Designing a nanobody against a DUF982 protein

The target is a DUF982 domain-containing protein from the Rhizobium/Agrobacterium group, possibly a single domain of it: MESGTNGSNFNLIGWRSSNVTSSIKRVFRPLRFDREGNGCIFIGSVEDAIEFVADSWPVRAGEAYENALQACIDGINDRISPNAVRQILYSSATAAGLHVSE

Its site is mostly helical, with hydrophobic side chains set among acidic and polar ones. The binder is a nanobody that starts as: EVQLVESGGGLVRAGGSLRLSCAASLRVIFRLPYRAGWFRQDPGKEREFVAAIDSSDGSTSYPDSVKGRFTISKDNARNAVYLQMNNLKPEDTAVYYCAVVLIIPRSGEEYDYWGQGTQVTVSS

Co-folded model of the target and the binder:
Amino acid sequence: MESGTNGSNFNLIGWRSSNVTSSIKRVFRPLRFDREGNGCIFIGSVEDAIEFVADSWPVRAGEAYENALQACIDGINDRISPNAVRQILYSSATAAGLHVSE
Amino acid sequence: EVQLVESGGGLVRAGGSLRLSCAASLRVIFRLPYRAGWFRQDPGKEREFVAAIDSSDGSTSYPDSVKGRFTISKDNARNAVYLQMNNLKPEDTAVYYCAVVLIIPRSGEEYDYWGQGTQVTVSS
């Protein structure tokens, strides 16, 4: 009889249609990430940043990872600017030992 | 911004099966810590919880009305969440909505996303 408890974990107060889309990425001046033996990649949007953090971060645990992920999600939800995401991504990547440059 | 889209709805006879899918415009969402769920609603009624899954441990929950007939699942490779609905009854007729809550380790920072809905109609 406890099945309704998990259903209540979905907050209905924030209900909104997600049919409204924007094709415009949240761009920022690119960051360059050097890959060991594989050249480099450039991350120049919040959308690309969140995929990079989710898929390419060296250790998906700890403060640097959590800060980078938080910034990307906040940026996707327009809580912080794309440039703010960039700054946090840069500092978090540096703290995580990634080879990142501006 | 983030857009959830349900698919797989339609008309089916009682006793039949349907599989609903939930996809996101930002596909990476299904590779992050999240909870996903399915809800349903008839016009003029309150939204009813149908199924939920936690991405971290795979745990699921269902109300008694669908338990044993419906199964929520996730597929990380396809960046999707599914609802398998078996032994459908006319009472299951509703618009079905996908919902996703991103779970961030810091307290108080949860982002909810909802789909537009897909119609499921079960005829006698």
């Amino acid at each position: 009889m406890e099945s309704g408890t998990n259903g209540s974990n979905f907050n209905l107060i924030g209900w909104r249609s997600s049919n409204v889309t924007s094709s415009i990425k949240r761009v920022f001046r690119p960051l360059r990430f050097d890959r060991e033996g594989n050249g480099c990649i450039f991350i120049g949007s919040v959308e690309d940043a969140i995929e990079f953090v989710a898929d390419s971060w060296p250790v998906r645990a700890g403060e640097a990872y959590e800060n980078a992920l938080q910034a990307c999600i906040d940026g996707i939800n327009d809580r912080i600017s794309p440039n703010a995401v960039r700054q946090i991504l840069y500092s978090s990547a540096t703290a995580a030992g990634l080879h990142v440059s501006e | 911004e983030v857009q959830l889209v349900e698919s797989g709805g339609g008309l089916v006879r009682a006793g039949g099966s349907l599989r609903l899918s939930c996809a996101a415009s930002l596909r990476v969402i299904f590779r992050l810590p999240y909870r996903a769920g399915w809800f349903r609603q008839d016009p003029g009624k309150e939204r009813e919880f149908v199924a939920a899954i936690d991405s971290s441990d795979g745990s699921t929950s269902y109300p008694d009305s669908v338990k044993g007939r419906f199964t929520i699942s996730k597929d990380n490779a396809r960046n999707a969440v599914y609802l398998q609905m078996n032994n459908l009854k006319p009472e299951d007729t509703a618009v079905y909505y996908c919902a996703v809550v991103l779970i961030i380790p810091r307290s108080g920072e949860e982002y909810d996303y909802w789909g537009q809905g897909t119609q499921v109609t079960v005829s006698s």

All structures and binding effects here are predicted by computation, and none is measured. Residues are numbered sequentially along each chain, with no antibody scheme. Each trial makes swaps in the parent sequence, the best design so far.

1. What happens with L32Y/Y111F, in CDR1 and CDR3? The modelled interface deteriorates sharply. In the parent sequence, L32 nestles against target I50, A54 and L69, while binder Y111 hydrogen-bonds to target D74. The variant cannot be placed reliably, so crowding at 32 and the missing hydroxyl at 111 are only possible causes.

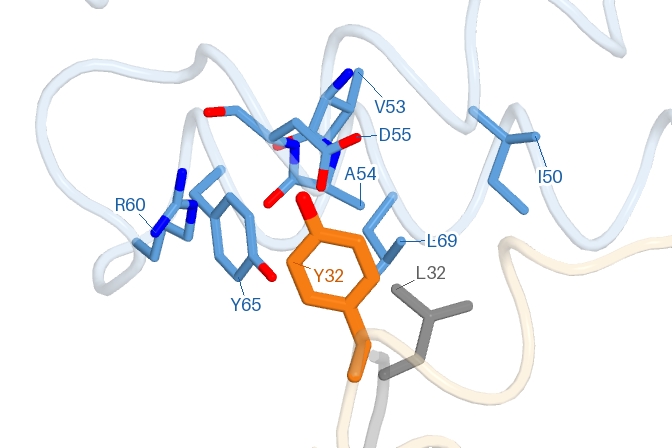
L32Y laid onto the earlier pose near target I50, A54 and L69, with the old side chain gray, the new one orange and target residues blue. Each close-up shows one of several predicted models, with close polar atoms joined by dashes; the text counts only contacts that most of the models share.

2. How does V28T/R35N/S61Q, spanning CDR1 and CDR2, fare? The calculation strongly disfavors it. Binder V28 originally rests on target I50 and E51, binder R35 meets target F10, and binder S61 grazes target N6. Threonine may be too polar beside isoleucine, but no dependable pose emerges to check this.

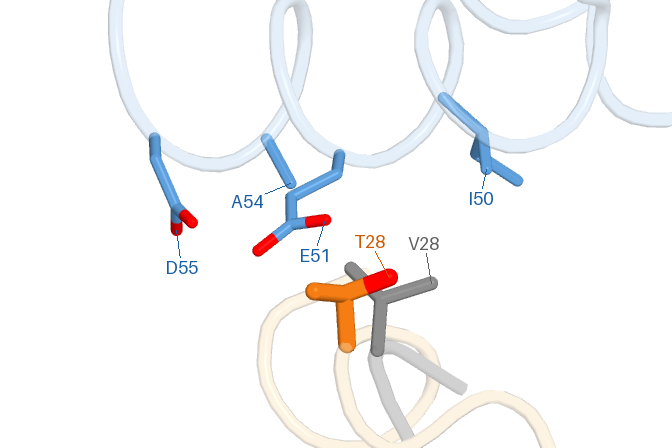
V28T beside target I50, E51, A54 and D55.

3. What about R31Y/Y113E, in CDR1 and CDR3? This pair is heavily disfavored. It removes the charge behind binder R31's salt bridge to target D55, along with the tyrosine that hydrogen-bonds to target N77. Either loss could matter, and the variant's position is uncertain.

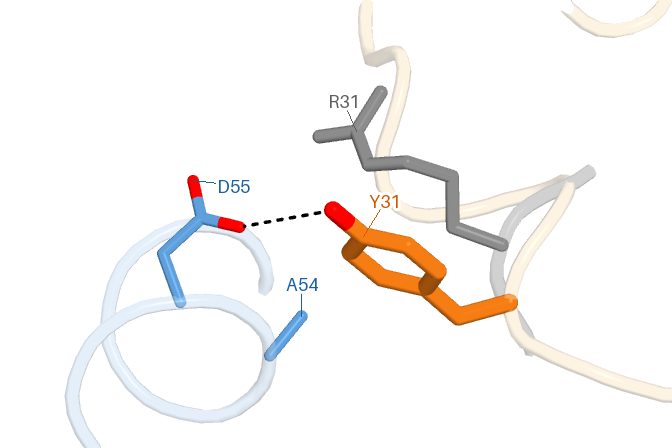
R31Y beside target A54 and D55.

4. What does R106K/E109R do in CDR3? The modelled interface improves. Binder K106 keeps the hydrogen bond to target N67 and adds a salt bridge to target E63. Binder E109 has no steady partner, whereas R109 pairs with target D74, despite lying against the target's positive R79. Reaching these acids plausibly helps, though neither swap is tested alone. Both enter the parent sequence.

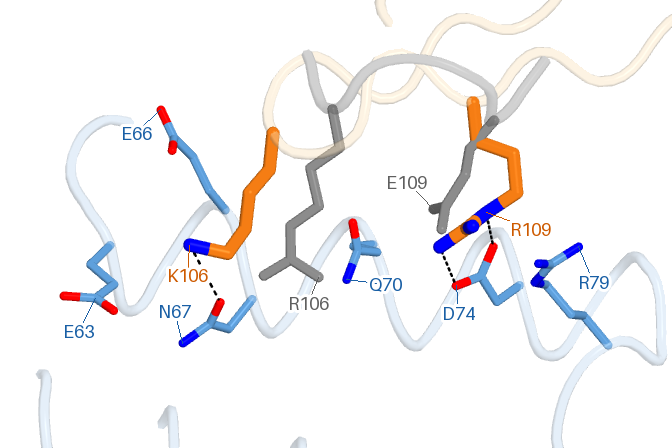
R106K/E109R among target E63, N67, D74 and R79.

5. Where does P33T/R35K/L102N, in CDR1 and CDR3, lead? To a steep deterioration of the modelled interface. The original residues only brush the target: P33 at target L69, R35 at target N9 and F10, and L102 at target I73. Such light contacts hardly explain why the variant has no trustworthy pose; perhaps the loops change shape.

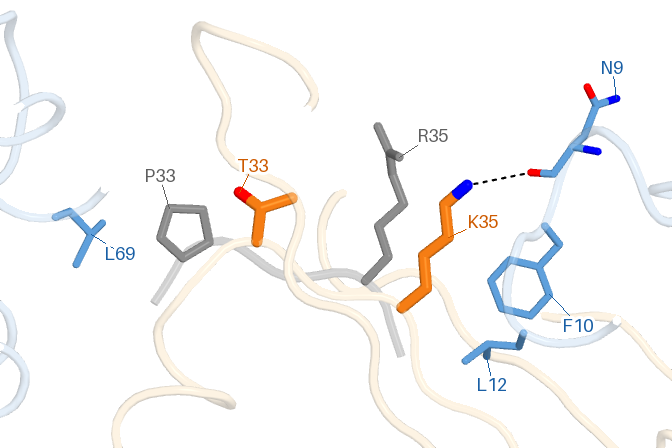
R35K and P33T with target N9, F10, L12 and L69.

6. How do the CDR3 amides of D112Q/Y113N perform? They are strongly disfavored by the calculation. Binder position 112 goes from skimming target N11 to leaning on target W15, while position 113 loses its packing and hydrogen bond with target N77. Asparagine is probably too short to stand in for tyrosine.

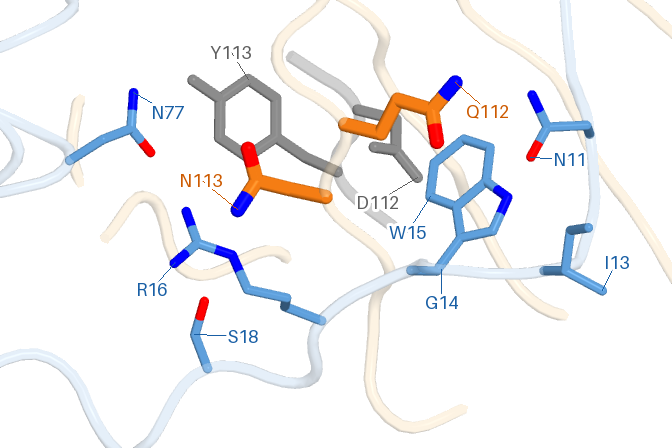
D112Q/Y113N near target N11, W15 and N77.

7. What follows from L26R in CDR1? The modelled interface holds about level. The leucine touches target I50 and I76; in a shifted pose, arginine keeps the latter, pairs with target E47 and hydrogen-bonds to the backbone of target S22. However, it approaches the target's own R26, and binder K106 and R109 lose their salt bridges. Gains and losses seem to cancel, and the swap is left out.

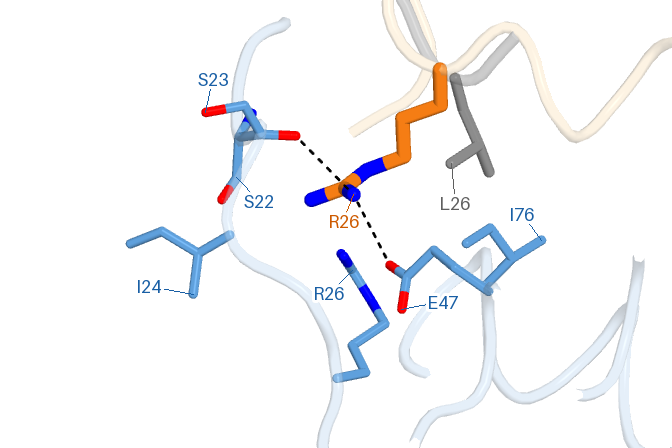
L26R near target S22, R26, E47 and I76, with the old binder laid onto the new pose.

8. What does L32I change in CDR1? The calculation is essentially indifferent. Leucine in the current parent sequence contacts target I50 and I73, while isoleucine contacts target A54, L69 and I73. This hydrophobic patch apparently accepts either shape, and the parent sequence stays.

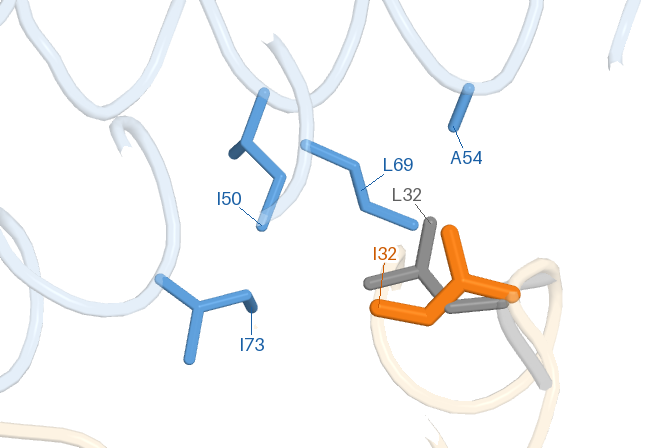
L32I among target I50, A54, L69 and I73.

9. And L32I/G37V/I104M, across CDR1 and CDR3? The calculation favors this set, which becomes the parent sequence. Binder I32 again meets target A54, L69 and I73, binder V37 has no steady contact, and binder M104 covers target Q70 and I73 as isoleucine does. The pose shifts, bringing binder P105 against target E66 and giving binder S107 a backbone hydrogen bond with target Q70. Since L32I alone is neutral, the gain presumably needs at least one of its companions.

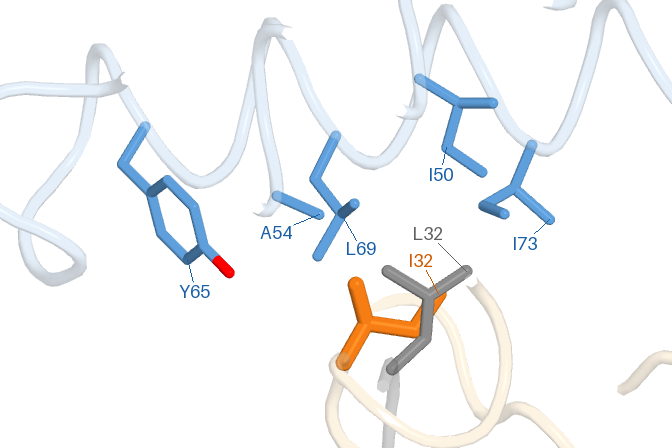
L32I with target I50, A54, Y65, L69 and I73.

10. What comes of D112W in CDR3? The modelled interface improves, and the swap is carried forward. Neither side chain touches the target steadily, so direct contacts do not explain the gain. The binder settles differently, with its P105 now against target Q70, which suggests an indirect effect through the loop.

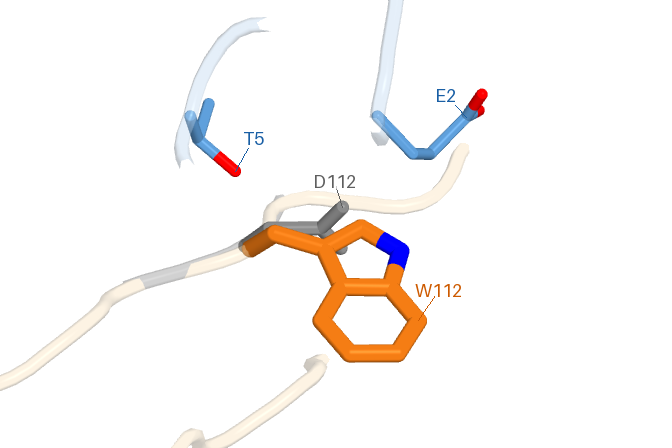
D112W with target E2 and T5, the old binder laid onto the new pose.

11. How is P105N/Y113R, in CDR3, received? It is heavily disfavored. Binder P105 lies against target E66 and Q70, but asparagine only grazes the former. Binder R113 gives up the hydrogen bond to target N77 and sits by target W15 and R16, where like charges may repel.

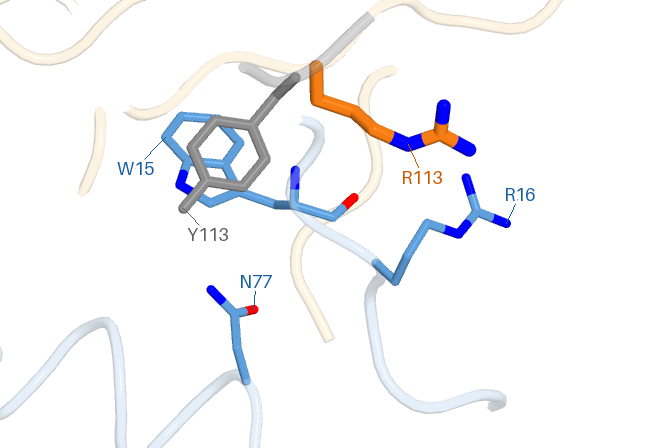
Y113R near target W15, R16 and N77.

12. What if the only swap is Y113F in CDR3? The modelled interface deteriorates. Phenylalanine keeps the ring but lacks the hydroxyl, and the hydrogen bond to target N77 disappears. As the pose moves, binder I32 and M104 also leave target I73. The hydroxyl therefore appears to help seat the binder.

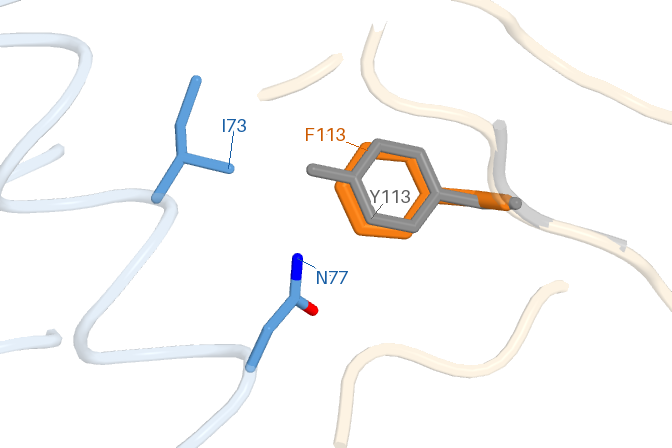
Y113F beside target I73 and N77, with the old binder laid onto the new pose.

13. What is the effect of R31K/E110K, in CDR1 and CDR3? The modelled interface deteriorates greatly. Binder R31 bridges target E51 and D55, whereas lysine holds only D55. Arginine's broad charged group may span these acids better. Binder position 110 has no steady contact either way, but its charge reversal could also contribute.

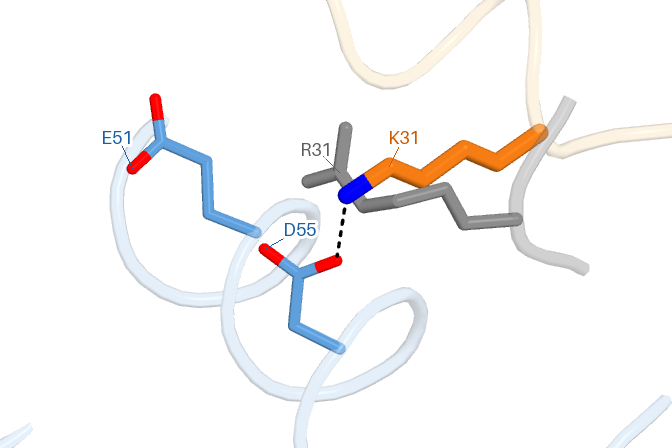
R31K facing target E51 and D55.

14. How does L102H in CDR3 compare? The calculation disfavors it. Both side chains rest on target I73, though binder K106 loses its contact with target E66. A polar ring is probably a poorer match than leucine for the target's isoleucine.

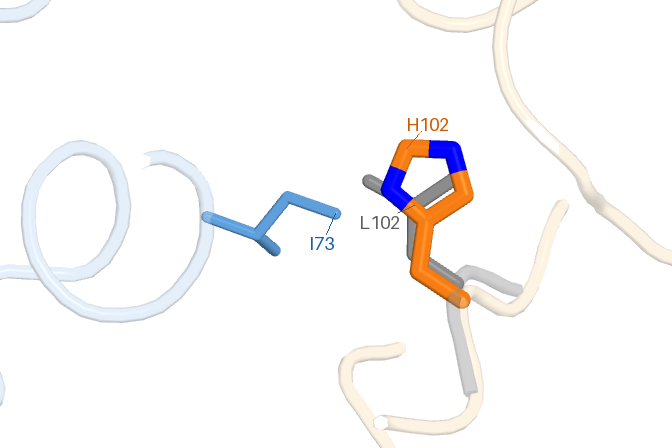
L102H beside target I73.

15. What results from V28T/V37G/M104I, in CDR1 and CDR3? A large deterioration of the modelled interface. Binder T28 keeps target I50 but leaves target E51, which also loses its salbridge partner, binder R31. Binder G37 has no steady contact, and binder I104 still covers target Q70 and I73. The polar swap at 28 cannot be separated from the two reversions.

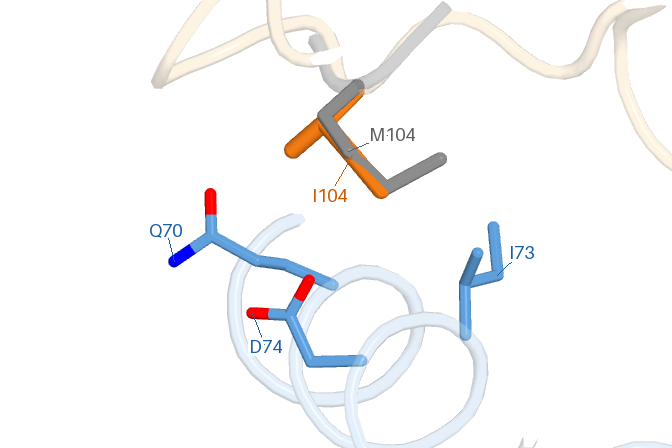
M104I near target Q70, I73 and D74, with the old binder laid onto the new pose.

16. What does the calculation make of L102F in CDR3? It strongly disfavors the swap. The ring still meets target I73, but the pose shifts, separating binder P105 from target Q70 and binder K106 from target E66. Since histidine also fares poorly, shape seems to matter here beyond hydrophobicity.

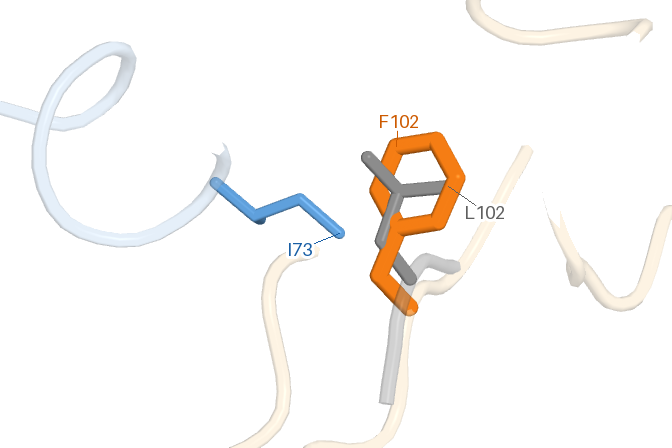
L102F beside target I73, with the old binder laid onto the new pose.

17. How does V28I/Y113V, in CDR1 and CDR3, turn out? It is strongly disfavored, with no reliable placement. Valine at binder 113 cannot reproduce tyrosine's hydrogen bond to target N77, and isoleucine at binder 28 may crowd target I50 and E51. Their separate effects remain unknown.

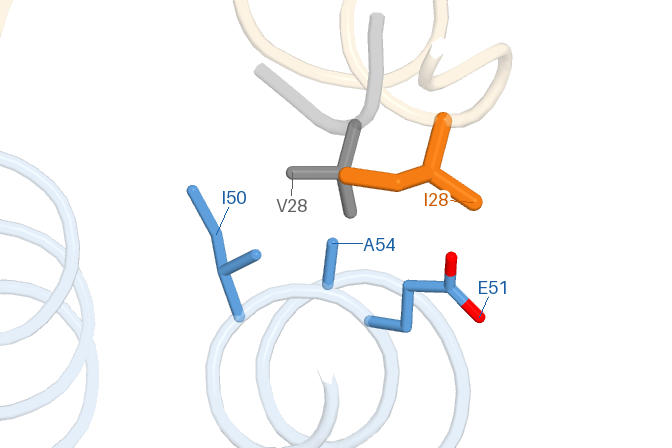
V28I near target I50, E51 and A54.

The best design comes from trial 10, carries L32I/G37V/I104M/R106K/E109R/D112W, and is strongly favored over the start, with a confidently predicted interface: EVQLVESGGGLVRAGGSLRLSCAASLRVIFRIPYRAVWFRQDPGKEREFVAAIDSSDGSTSYPDSVKGRFTISKDNARNAVYLQMNNLKPEDTAVYYCAVVLIMPKSGREYWYWGQGTQVTVSS

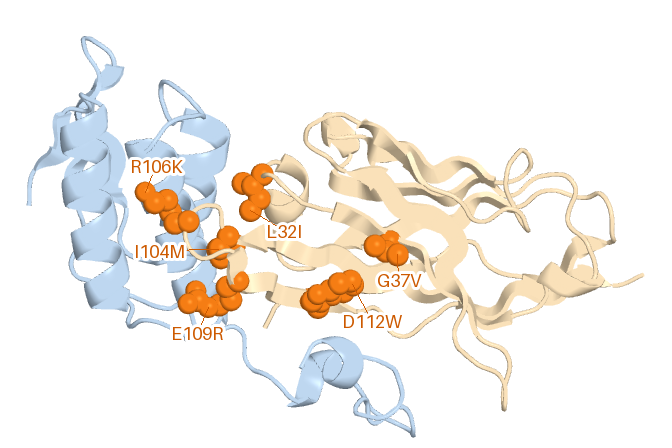
The final complex, with the target pale blue, the binder pale orange and side chains that differ from the start as orange spheres.

So what does this target want? The predictions favor a nonaromatic hydrophobic core, with binder L26, V28, I32, P33, L102 and M104 covering target I50, A54, L69, I73 and I76. Around it they favor positive side chains that reach acids: binder R31 to target E51 and D55, binder K106 to target E63, and binder R109 to target D74. Binder P105 rests on target E66 and Q70, while the binder's tyrosines supply hydrogen bonds, Y111 to target D74 and R79, and Y113 to target N77. Binder V37 and W112 belong to the favored design without steady target contacts.

The clearest things to avoid, by these predictions, are histidine or phenylalanine at binder 102 and loss of the tyrosine hydroxyl at 113. Replacing binder V28 or R31 also looks costly, though that evidence comes only from combined swaps.